Interviewer: The target is a MoaF-like domain-containing protein from Alphaproteobacteria.

Its sequence is: MDHNDIIGVRYGFVYSDETYLIEVLTDTAVRWTRTEGKDAGQSDTEQYVFSSLTEDMFMLTWIEADGLGLSNVFQLSDGTLTTHANVGRDVFVNPGKLNLM

The starting minibinder is: MRMLDFLASLFSNVTNSGELSDAAQSSILERILRQLQEMRDSGEYSEEEMERIEELMERVMRRMRELAAQ

Modelled complex:
Amino acid sequence: MDHNDIIGVRYGFVYSDETYLIEVLTDTAVRWTRTEGKDAGQSDTEQYVFSSLTEDMFMLTWIEADGLGLSNVFQLSDGTLTTHANVGRDVFVNPGKLNLM
Amino acid sequence: MRMLDFLASLFSNVTNSGELSDAAQSSILERILRQLQEMRDSGEYSEEEMERIEELMERVMRRMRELAAQ
Repeated sequence: MDHNDIIGVRYGFVYSDETYLIEVLTDTAVRWTRTEGKDAGQSDTEQYVFSSLTEDMFMLTWIEADGLGLSNVFQLSDGTLTTHANVGRDVFVNPGKLNLM
Repeated sequence: MRMLDFLASLFSNVTNSGELSDAAQSSILERILRQLQEMRDSGEYSEEEMERIEELMERVMRRMRELAAQ
């Protein structure tokens, strides 16, 4: 993946029953929005770093204002988004699915 | 995504997965509970957020008890 290929792109995804929109605003800014469920409309803008992994797979990593650290692995070929998160000194993995439009 | 919302989403995924052994599920739930306790004890959260933290802690502990009873 070329970093420029994702700038301006919008990615919908679902964890269990929570739906989000991720908008790659610039080469350093990403906005997430909760689009369905309780607290729909909740949003924030984060500073991210990009890593290309394969032709169809990339990673966006950012730390949110409350200290939640996320590395989101986007695999476009199978429509998945897998989140690796640190919460304090512990680490979790939460799989999700992309809403390919 | 906020930290509390992430932990709530993870709790839902872990309990609904069907692919985790009871031991694996319990291990993850214990770690979620530990992080919720640290959040509660931090003093960084509003009264409304504290109610949400306590509610999620109760749900996690209830699920852990269910797993221990199986």

All structures and binding outcomes here are computed predictions, with no experiment behind them.

Is the binder variant with alanine in place of Ser9 and asparagine in place of Gln35 an improvement or a regression?

Designer: Neither; it is predicted to perform on par, so the starting design stays the parent, the one we build on. Ala9 still touches the target's Tyr15 but cannot hydrogen bond to Asn94. Asn35 trades contact with the target's Phe92 for a hydrogen bond to Asp90, which may offset the losses.

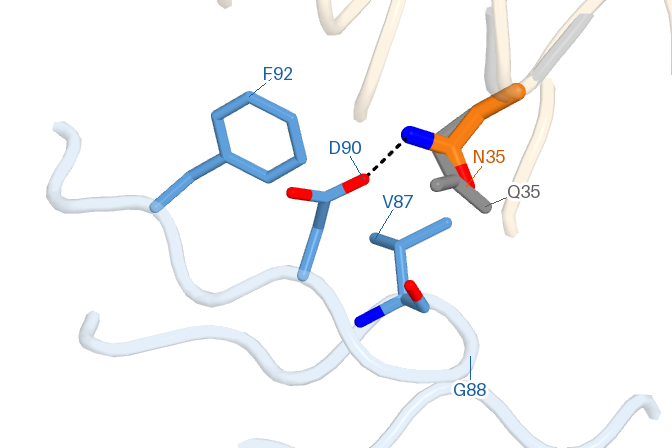
Asparagine in place of Gln35 near target Val87, Asp90 and Phe92, with the old side chain gray, the new one orange and target residues blue. Only one of the repeated predictions is pictured each time, with dashes for its possible hydrogen bonds; some don't hold up in repeat predictions, and the text doesn't count them.

Interviewer: Tell me whether tyrosine in place of Asn13 affects binding.

Designer: It seems to: predicted binding improves, and this becomes the parent. Asn13 hydrogen bonds to the target's Asn94 and the backbone of Ser16 and Pro95. Tyrosine gives that up to rest against Pro95, while binder Ser12 gains contact with target Asp17. A ring against proline may be worth more than polar bonds that compete with water.

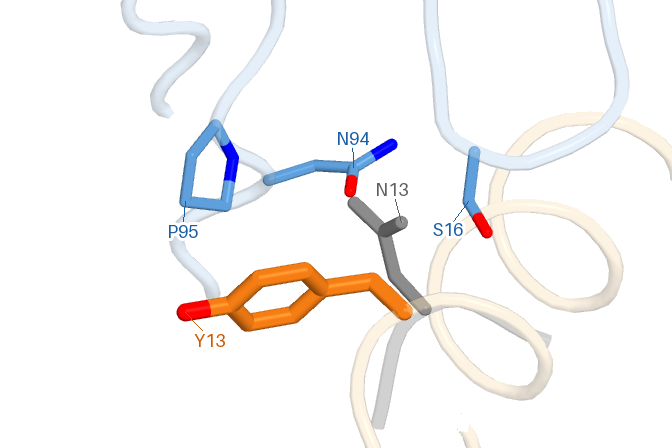
Tyrosine in place of Asn13, with target Ser16, Asn94 and Pro95.

Interviewer: I'm worried that tryptophan in place of Phe6, valine in place of Leu10 and histidine in place of Arg31 might wreck binding. Should I be?

Designer: Yes, binding is predicted to worsen greatly, and the binder has no reliable placement. In the parent, all three residues touch the target's Phe92. Disturbing them together may undo that cluster, though I can't single out one mutation.

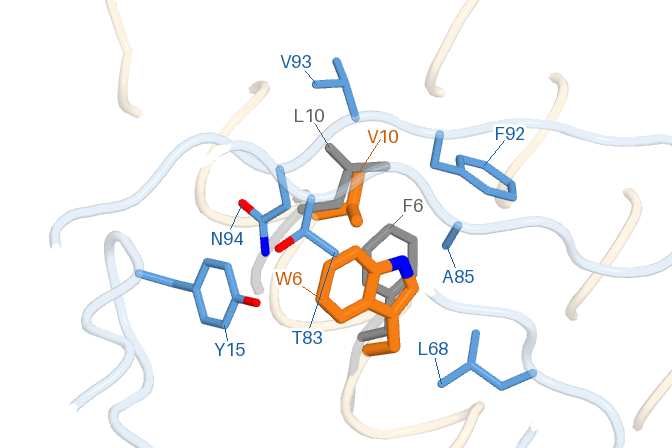
Tryptophan in place of Phe6 and valine in place of Leu10, with target Leu68, Phe92 and Asn94.

Interviewer: Do isoleucine in place of Phe6, lysine in place of Arg31 and arginine in place of Gln35 make an improvement or a regression?

Designer: A large predicted regression. These mutations also alter side chains around the target's Phe92, as well as Val87 and Asp90. The modelled complex is too uncertain to say what the replacements touch.

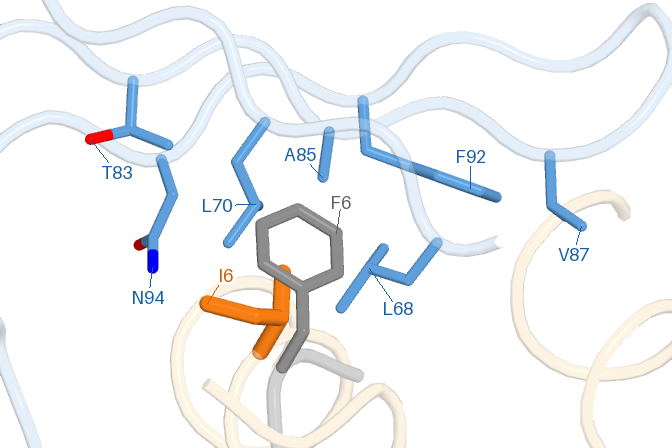
Isoleucine in place of Phe6, with target Leu68, Ala85, Val87 and Phe92.

Interviewer: Tell me whether serine in place of Arg2, leucine in place of Phe6 and tyrosine in place of Leu10 affect binding.

Designer: They seem to: predicted binding weakens sharply, with no trustworthy bound arrangement. The parent's Arg2 lies against target Trp32 and forms salt bridges with Asp44 and Glu64. Serine has no charge to offer, and the other mutations reshape the hydrophobic face, so the blame may be shared.

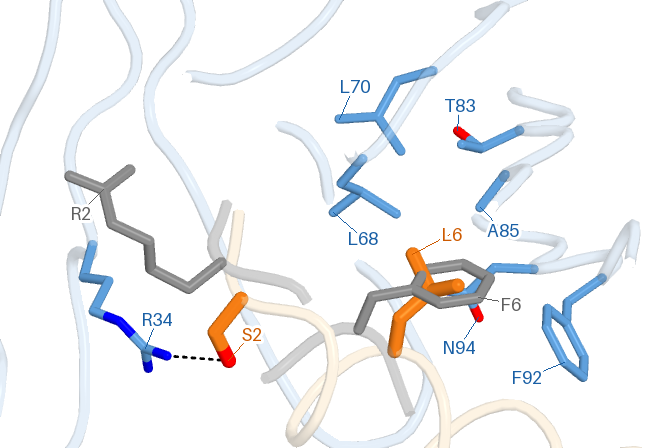
Leucine in place of Phe6 and serine in place of Arg2, with target Arg34, Leu68 and Phe92.

Interviewer: Should I worry about histidine in place of Asp5 and methionine in place of Ile32?

Designer: No, they are expected to enhance binding, and both join the parent. Asp5 has a salt bridge to the target's Arg34; histidine instead sits against Arg34 and Asp39, hydrogen bonding to the latter. Met32 settles onto target Phe92, which isoleucine only grazes. Binder Ile28 also reaches that ring, and Arg2 adds a salt bridge to target Glu46. Either mutation could account for the gain.

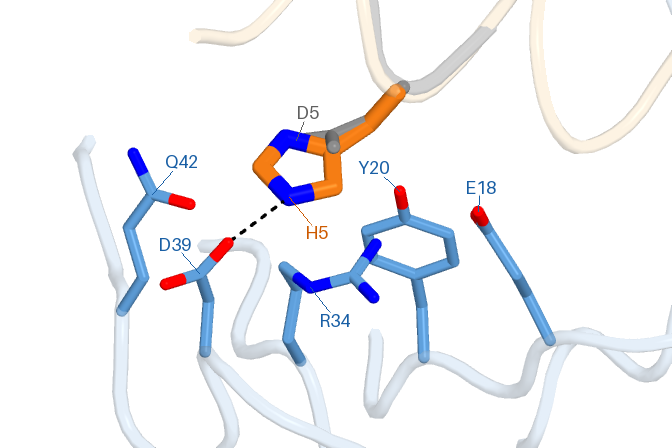
Histidine in place of Asp5, with target Glu18, Arg34 and Asp39.

Interviewer: Is the variant with tyrosine in place of Gln35 and serine in place of Arg52 a step forward or back?

Designer: A long step back in predicted binding. Tyr35 keeps the target's Val87 but loses Asp90 and Phe92. Ser52 removes a possible repulsion with target Lys38, but also a salt bridge to Asp39. Farther away, binder Arg2 loses its bridges to target Asp44 and Glu46.

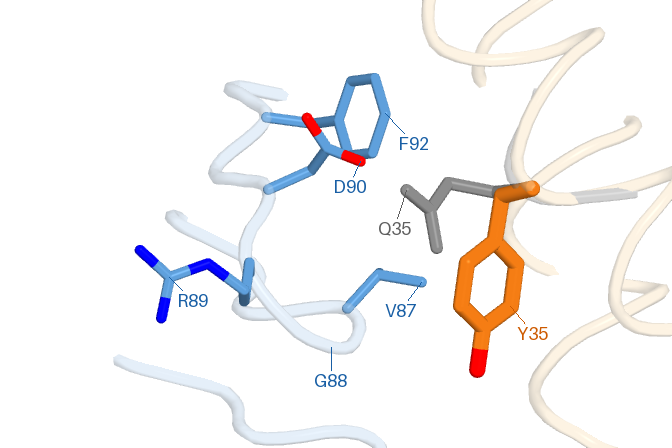
Tyrosine in place of Gln35, with target Val87, Asp90 and Phe92.

Interviewer: Does lysine in place of Arg31 affect binding by itself?

Designer: It doesn't appear to in the prediction, so the parent keeps arginine. Lysine still lies against the target's Asp90 and Phe92, without the salt bridge to Asp90 or the hydrogen bond to the Val91 backbone. That suggests packing matters more here than those polar links.

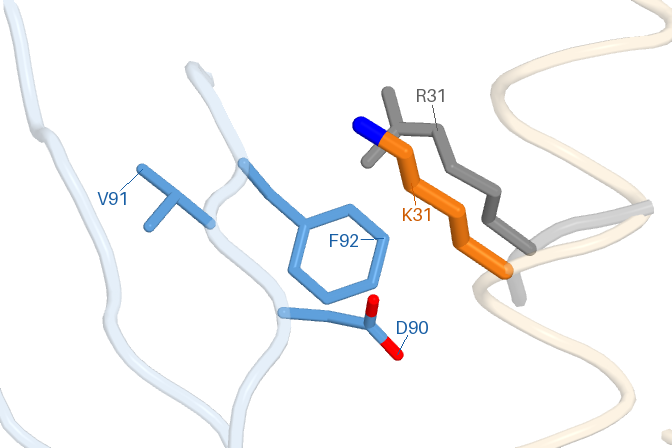
Lysine in place of Arg31, with target Asp90, Val91 and Phe92.

Interviewer: I'm worried isoleucine in place of Phe6, alone, might wreck binding. Should I be?

Designer: Yes, binding is predicted to worsen severely. Phenylalanine spans the target's Leu68, Ala85, Val87, Phe92 and Asn94, whereas isoleucine reaches only Leu68. The shorter, branched side chain apparently cannot cover this broad patch of strands. Some of binder Arg2's salt bridges go too.

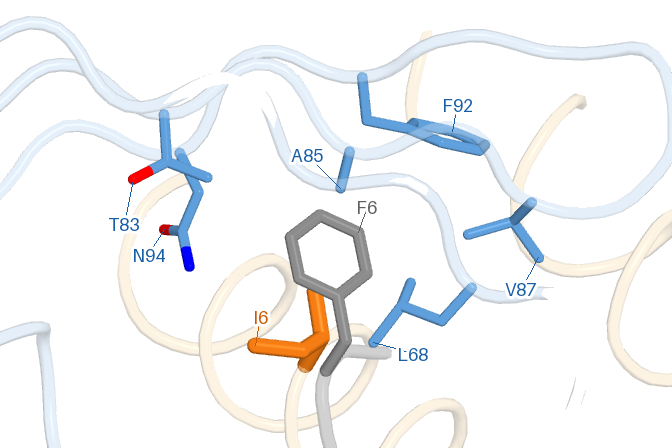
Isoleucine in place of Phe6, with target Leu68, Ala85, Phe92 and Asn94.

Interviewer: Is arginine in place of Leu10 an improvement or a regression?

Designer: A large computed regression. Leucine rests on the target's Phe92 and Asn94. Arginine keeps Phe92 and hydrogen bonds to the Val93 backbone, but loses Asn94, and binder Arg2 again parts from target Asp44 and Glu46. A long, charged side chain probably fits this spot poorly.

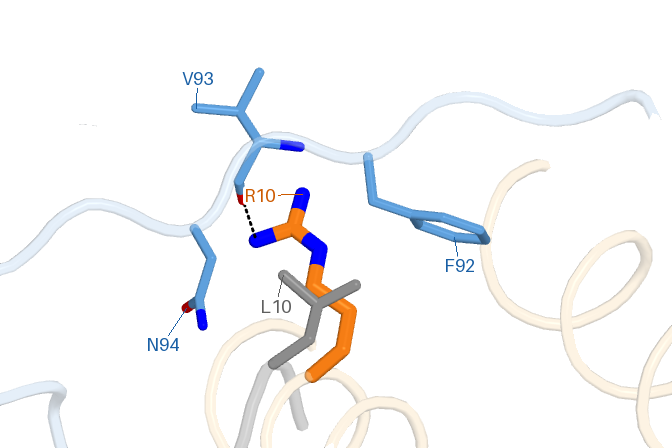
Arginine in place of Leu10, with target Phe92, Val93 and Asn94.

Interviewer: Tell me whether tyrosine in place of Met3 and asparagine in place of Arg31 affect binding.

Designer: They seem to: modelled binding weakens greatly, and where the binder sits becomes uncertain. Met3 nestles against the target's Asp66, Gly67, Leu68 and Val87. Tyrosine may be too bulky there, or asparagine too short to cover target Asp90 and Phe92; this variant cannot distinguish them.

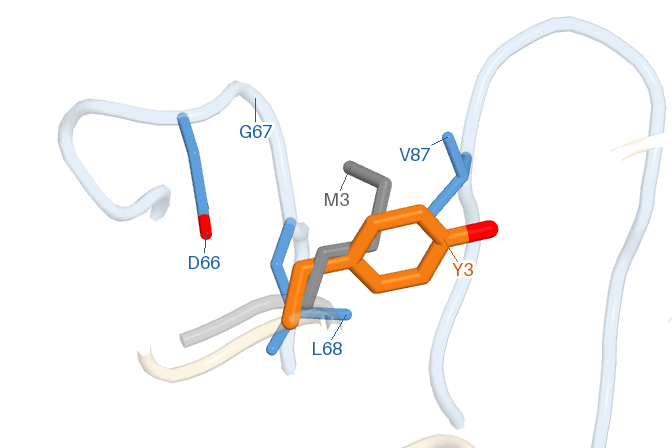
Tyrosine in place of Met3, with target Asp66, Gly67, Leu68 and Val87.

Interviewer: Should I be concerned about leucine in place of Gln35?

Designer: Yes, predicted binding is far worse. Like tyrosine, leucine holds the target's Val87 but loses Asp90 and Phe92, and binder Arg2 loses salt bridges. The tolerated asparagine variant also lacks that Phe92 contact but bonds to target Asp90, so an amide beside that acid may be what counts.

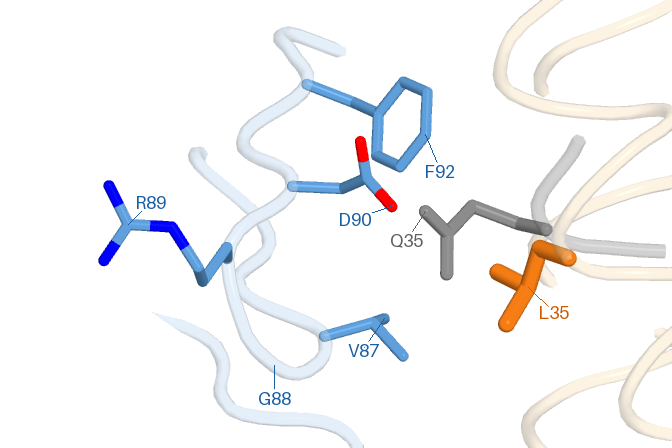
Leucine in place of Gln35, with target Val87, Asp90 and Phe92.

Interviewer: Does aspartate in place of Arg2 improve on the parent or fall behind it?

Designer: It falls behind in predicted binding. Arginine lies against the target's Trp32 and pairs with Asp44, Glu46 and Glu64. Aspartate only brushes the surface, presumably because it is short and carries the same charge as that acidic patch.

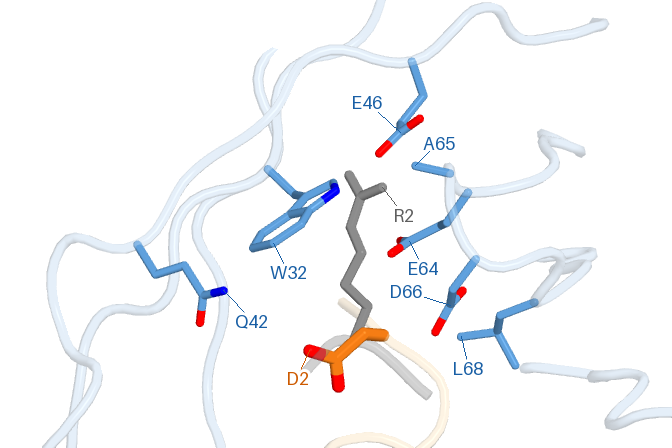
Aspartate in place of Arg2, with target Trp32, Glu46, Glu64 and Asp66.

Interviewer: Do methionine in place of Leu10 and leucine in place of Asn16 affect binding?

Designer: They seem to: predicted binding is much weaker. Met10 keeps the target's Phe92 and Asn94 and adds Val93, while binder position 16 loses only a glancing touch on target Ser16. Those local contacts don't explain the drop. Binder Arg2 does shift from target Asp44 and Glu46 toward Tyr20, which may contribute.

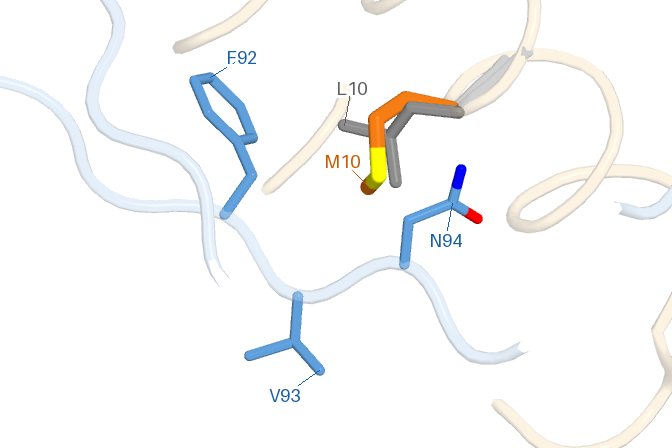
Methionine in place of Leu10, with target Phe92, Val93 and Asn94.

Interviewer: I'm worried valine in place of Leu10 might spoil binding. Should I be?

Designer: No, it seems to leave predicted binding alone, and the parent is unchanged. Valine preserves the contacts with target Phe92 and Asn94, while binder Phe6 moves from target Val87 and Phe92 toward Leu70 and Thr83. A smaller aliphatic residue appears acceptable here.

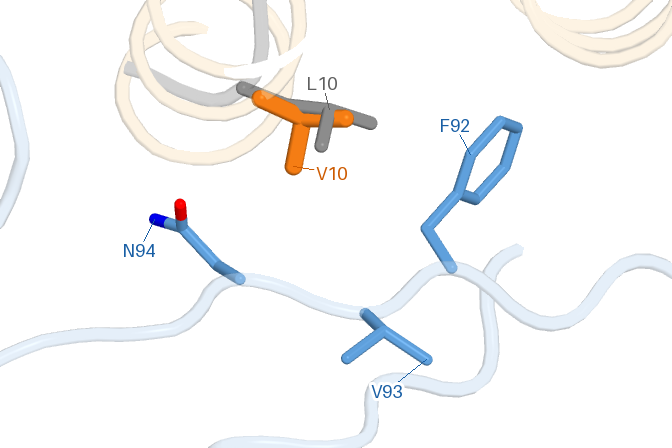
Valine in place of Leu10, with target Phe92, Val93 and Asn94.

Interviewer: Is leucine in place of Met3 an improvement or a regression?

Designer: Neither; it is predicted to be on par, so methionine stays. Leucine retains the backbone hydrogen bond to target Asp66 and the contacts with Leu68 and Val87. It no longer packs against Asp66 or Gly67, but the hydrophobic contacts may suffice.

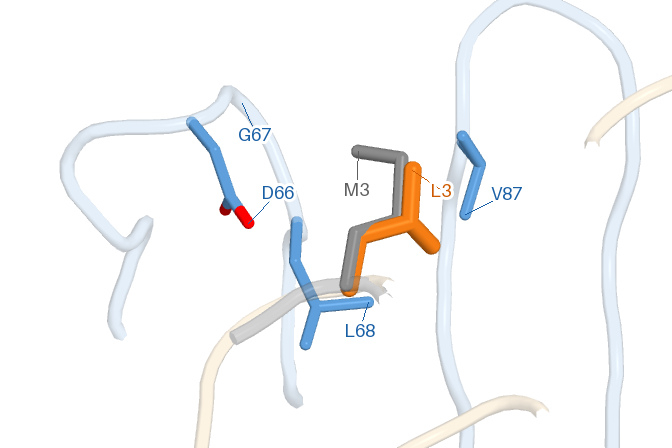
Leucine in place of Met3, with target Asp66, Leu68 and Val87.

Interviewer: Tell me whether aspartate in place of Leu7 and phenylalanine in place of Leu10 affect binding.

Designer: They seem to: computed binding weakens drastically, leaving no dependable picture of the complex. Leu7 touches the target's Val87, so aspartate would put a charge by a hydrophobic surface. Phenylalanine might also crowd target Phe92 and Asn94. Either could be responsible.

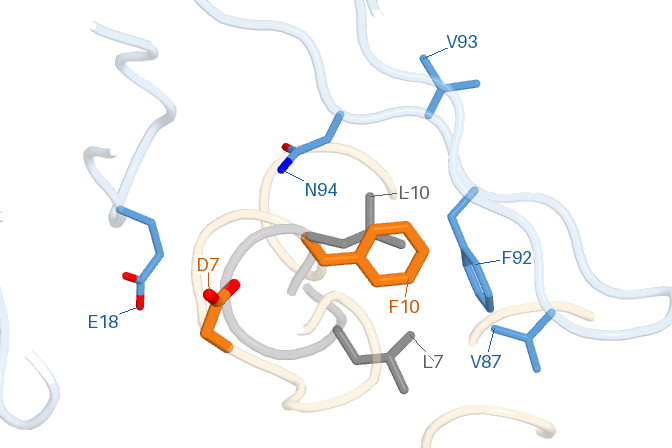
Phenylalanine in place of Leu10 and aspartate in place of Leu7, with target Val87, Phe92 and Asn94.

Interviewer: Should I worry about isoleucine in place of Met3, lysine in place of Arg31 and glutamate in place of Gln37?

Designer: No, they are predicted to enhance binding, and this becomes the parent. Ile3 keeps the target's Asp66, Leu68 and Val87, letting go of Gly67. Lys31 keeps arginine's contacts except the salt bridge, and position 37 has no lasting target contact before or after. Binder Met1 gains a backbone hydrogen bond to target Arg34, His5 reaches target Glu18, and Leu7 meets target Phe92, though Phe6 and Ile28 lose some packing. The binder may be seated better overall, but no single mutation can take the credit.

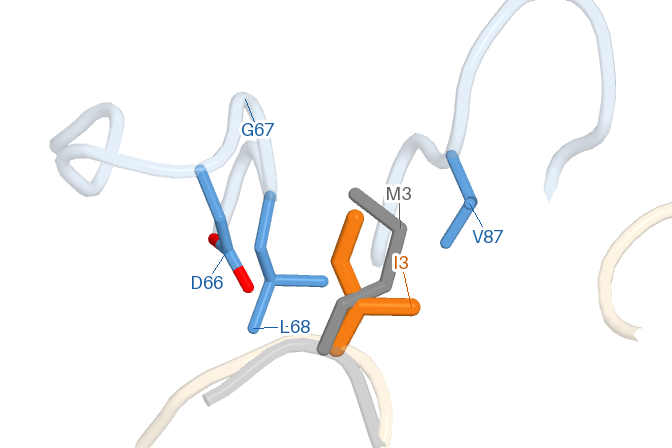
Isoleucine in place of Met3, with target Asp66, Leu68 and Val87.

Interviewer: Is arginine in place of Ile3 an improvement or a regression?

Designer: A predicted regression, so isoleucine stays. Arginine adds a hydrogen bond to the target's Asp66 backbone but loses Leu68. Binder Met1 also comes away from target Tyr15, Tyr20 and Arg34. The new polar bonds apparently don't repay the lost packing.

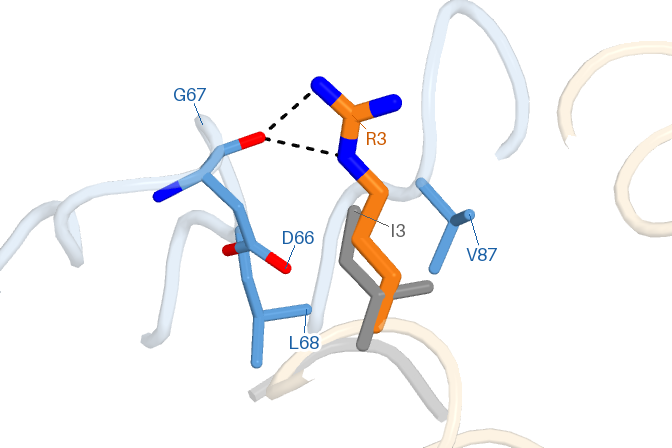
Arginine in place of Ile3, with target Asp66, Leu68 and Val87.

Interviewer: Which design is best overall?

Designer: The current parent, carrying Ile3, His5, Tyr13, Lys31, Met32 and Glu37. It is predicted to bind far better than the starting design, and its interface is modelled with confidence.

Its sequence is: MRILHFLASLFSYVTNSGELSDAAQSSILEKMLRQLEEMRDSGEYSEEEMERIEELMERVMRRMRELAAQ

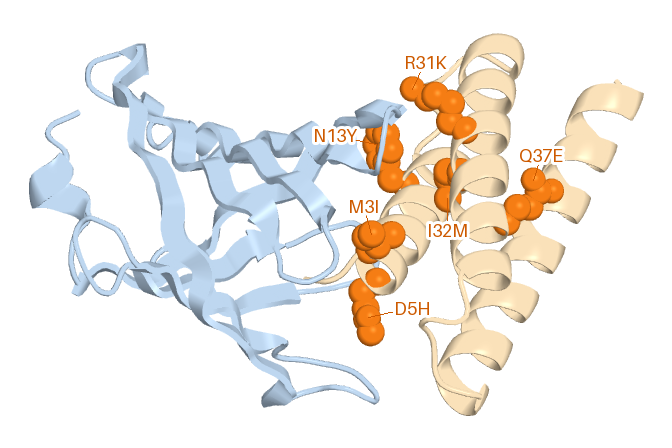
The final complex, with the target pale blue, the binder pale orange and side chains that differ from the start as orange spheres.

Interviewer: What does this target want from a binder?

Designer: The predictions favor hydrophobic cover over the target's Leu68, Val87 and Phe92. On the binder's first helix, that means phenylalanine at 6, a nonpolar, nonaromatic side chain at 3, and leucine or valine at 10. From the second helix, either arginine or lysine at 31 can lie across target Asp90 and Phe92, with an amide at 35 beside Asp90.

Around that core, they favor arginine at binder position 2 for the target's Asp44, Glu46 and Glu64, and tyrosine at 13 against target Pro95. Histidine at 5 and methionine at 32 are favored as a pair.

They argue against an acid at binder position 2, arginine at 3 or 10, isoleucine at 6 and leucine at 35. Every variant with something larger than leucine at 10 also fares badly, though most carry other mutations. Several weaker variants lose binder Arg2's salt bridges through mutations elsewhere, so the predictions favor changes that fit locally while leaving that anchor in place.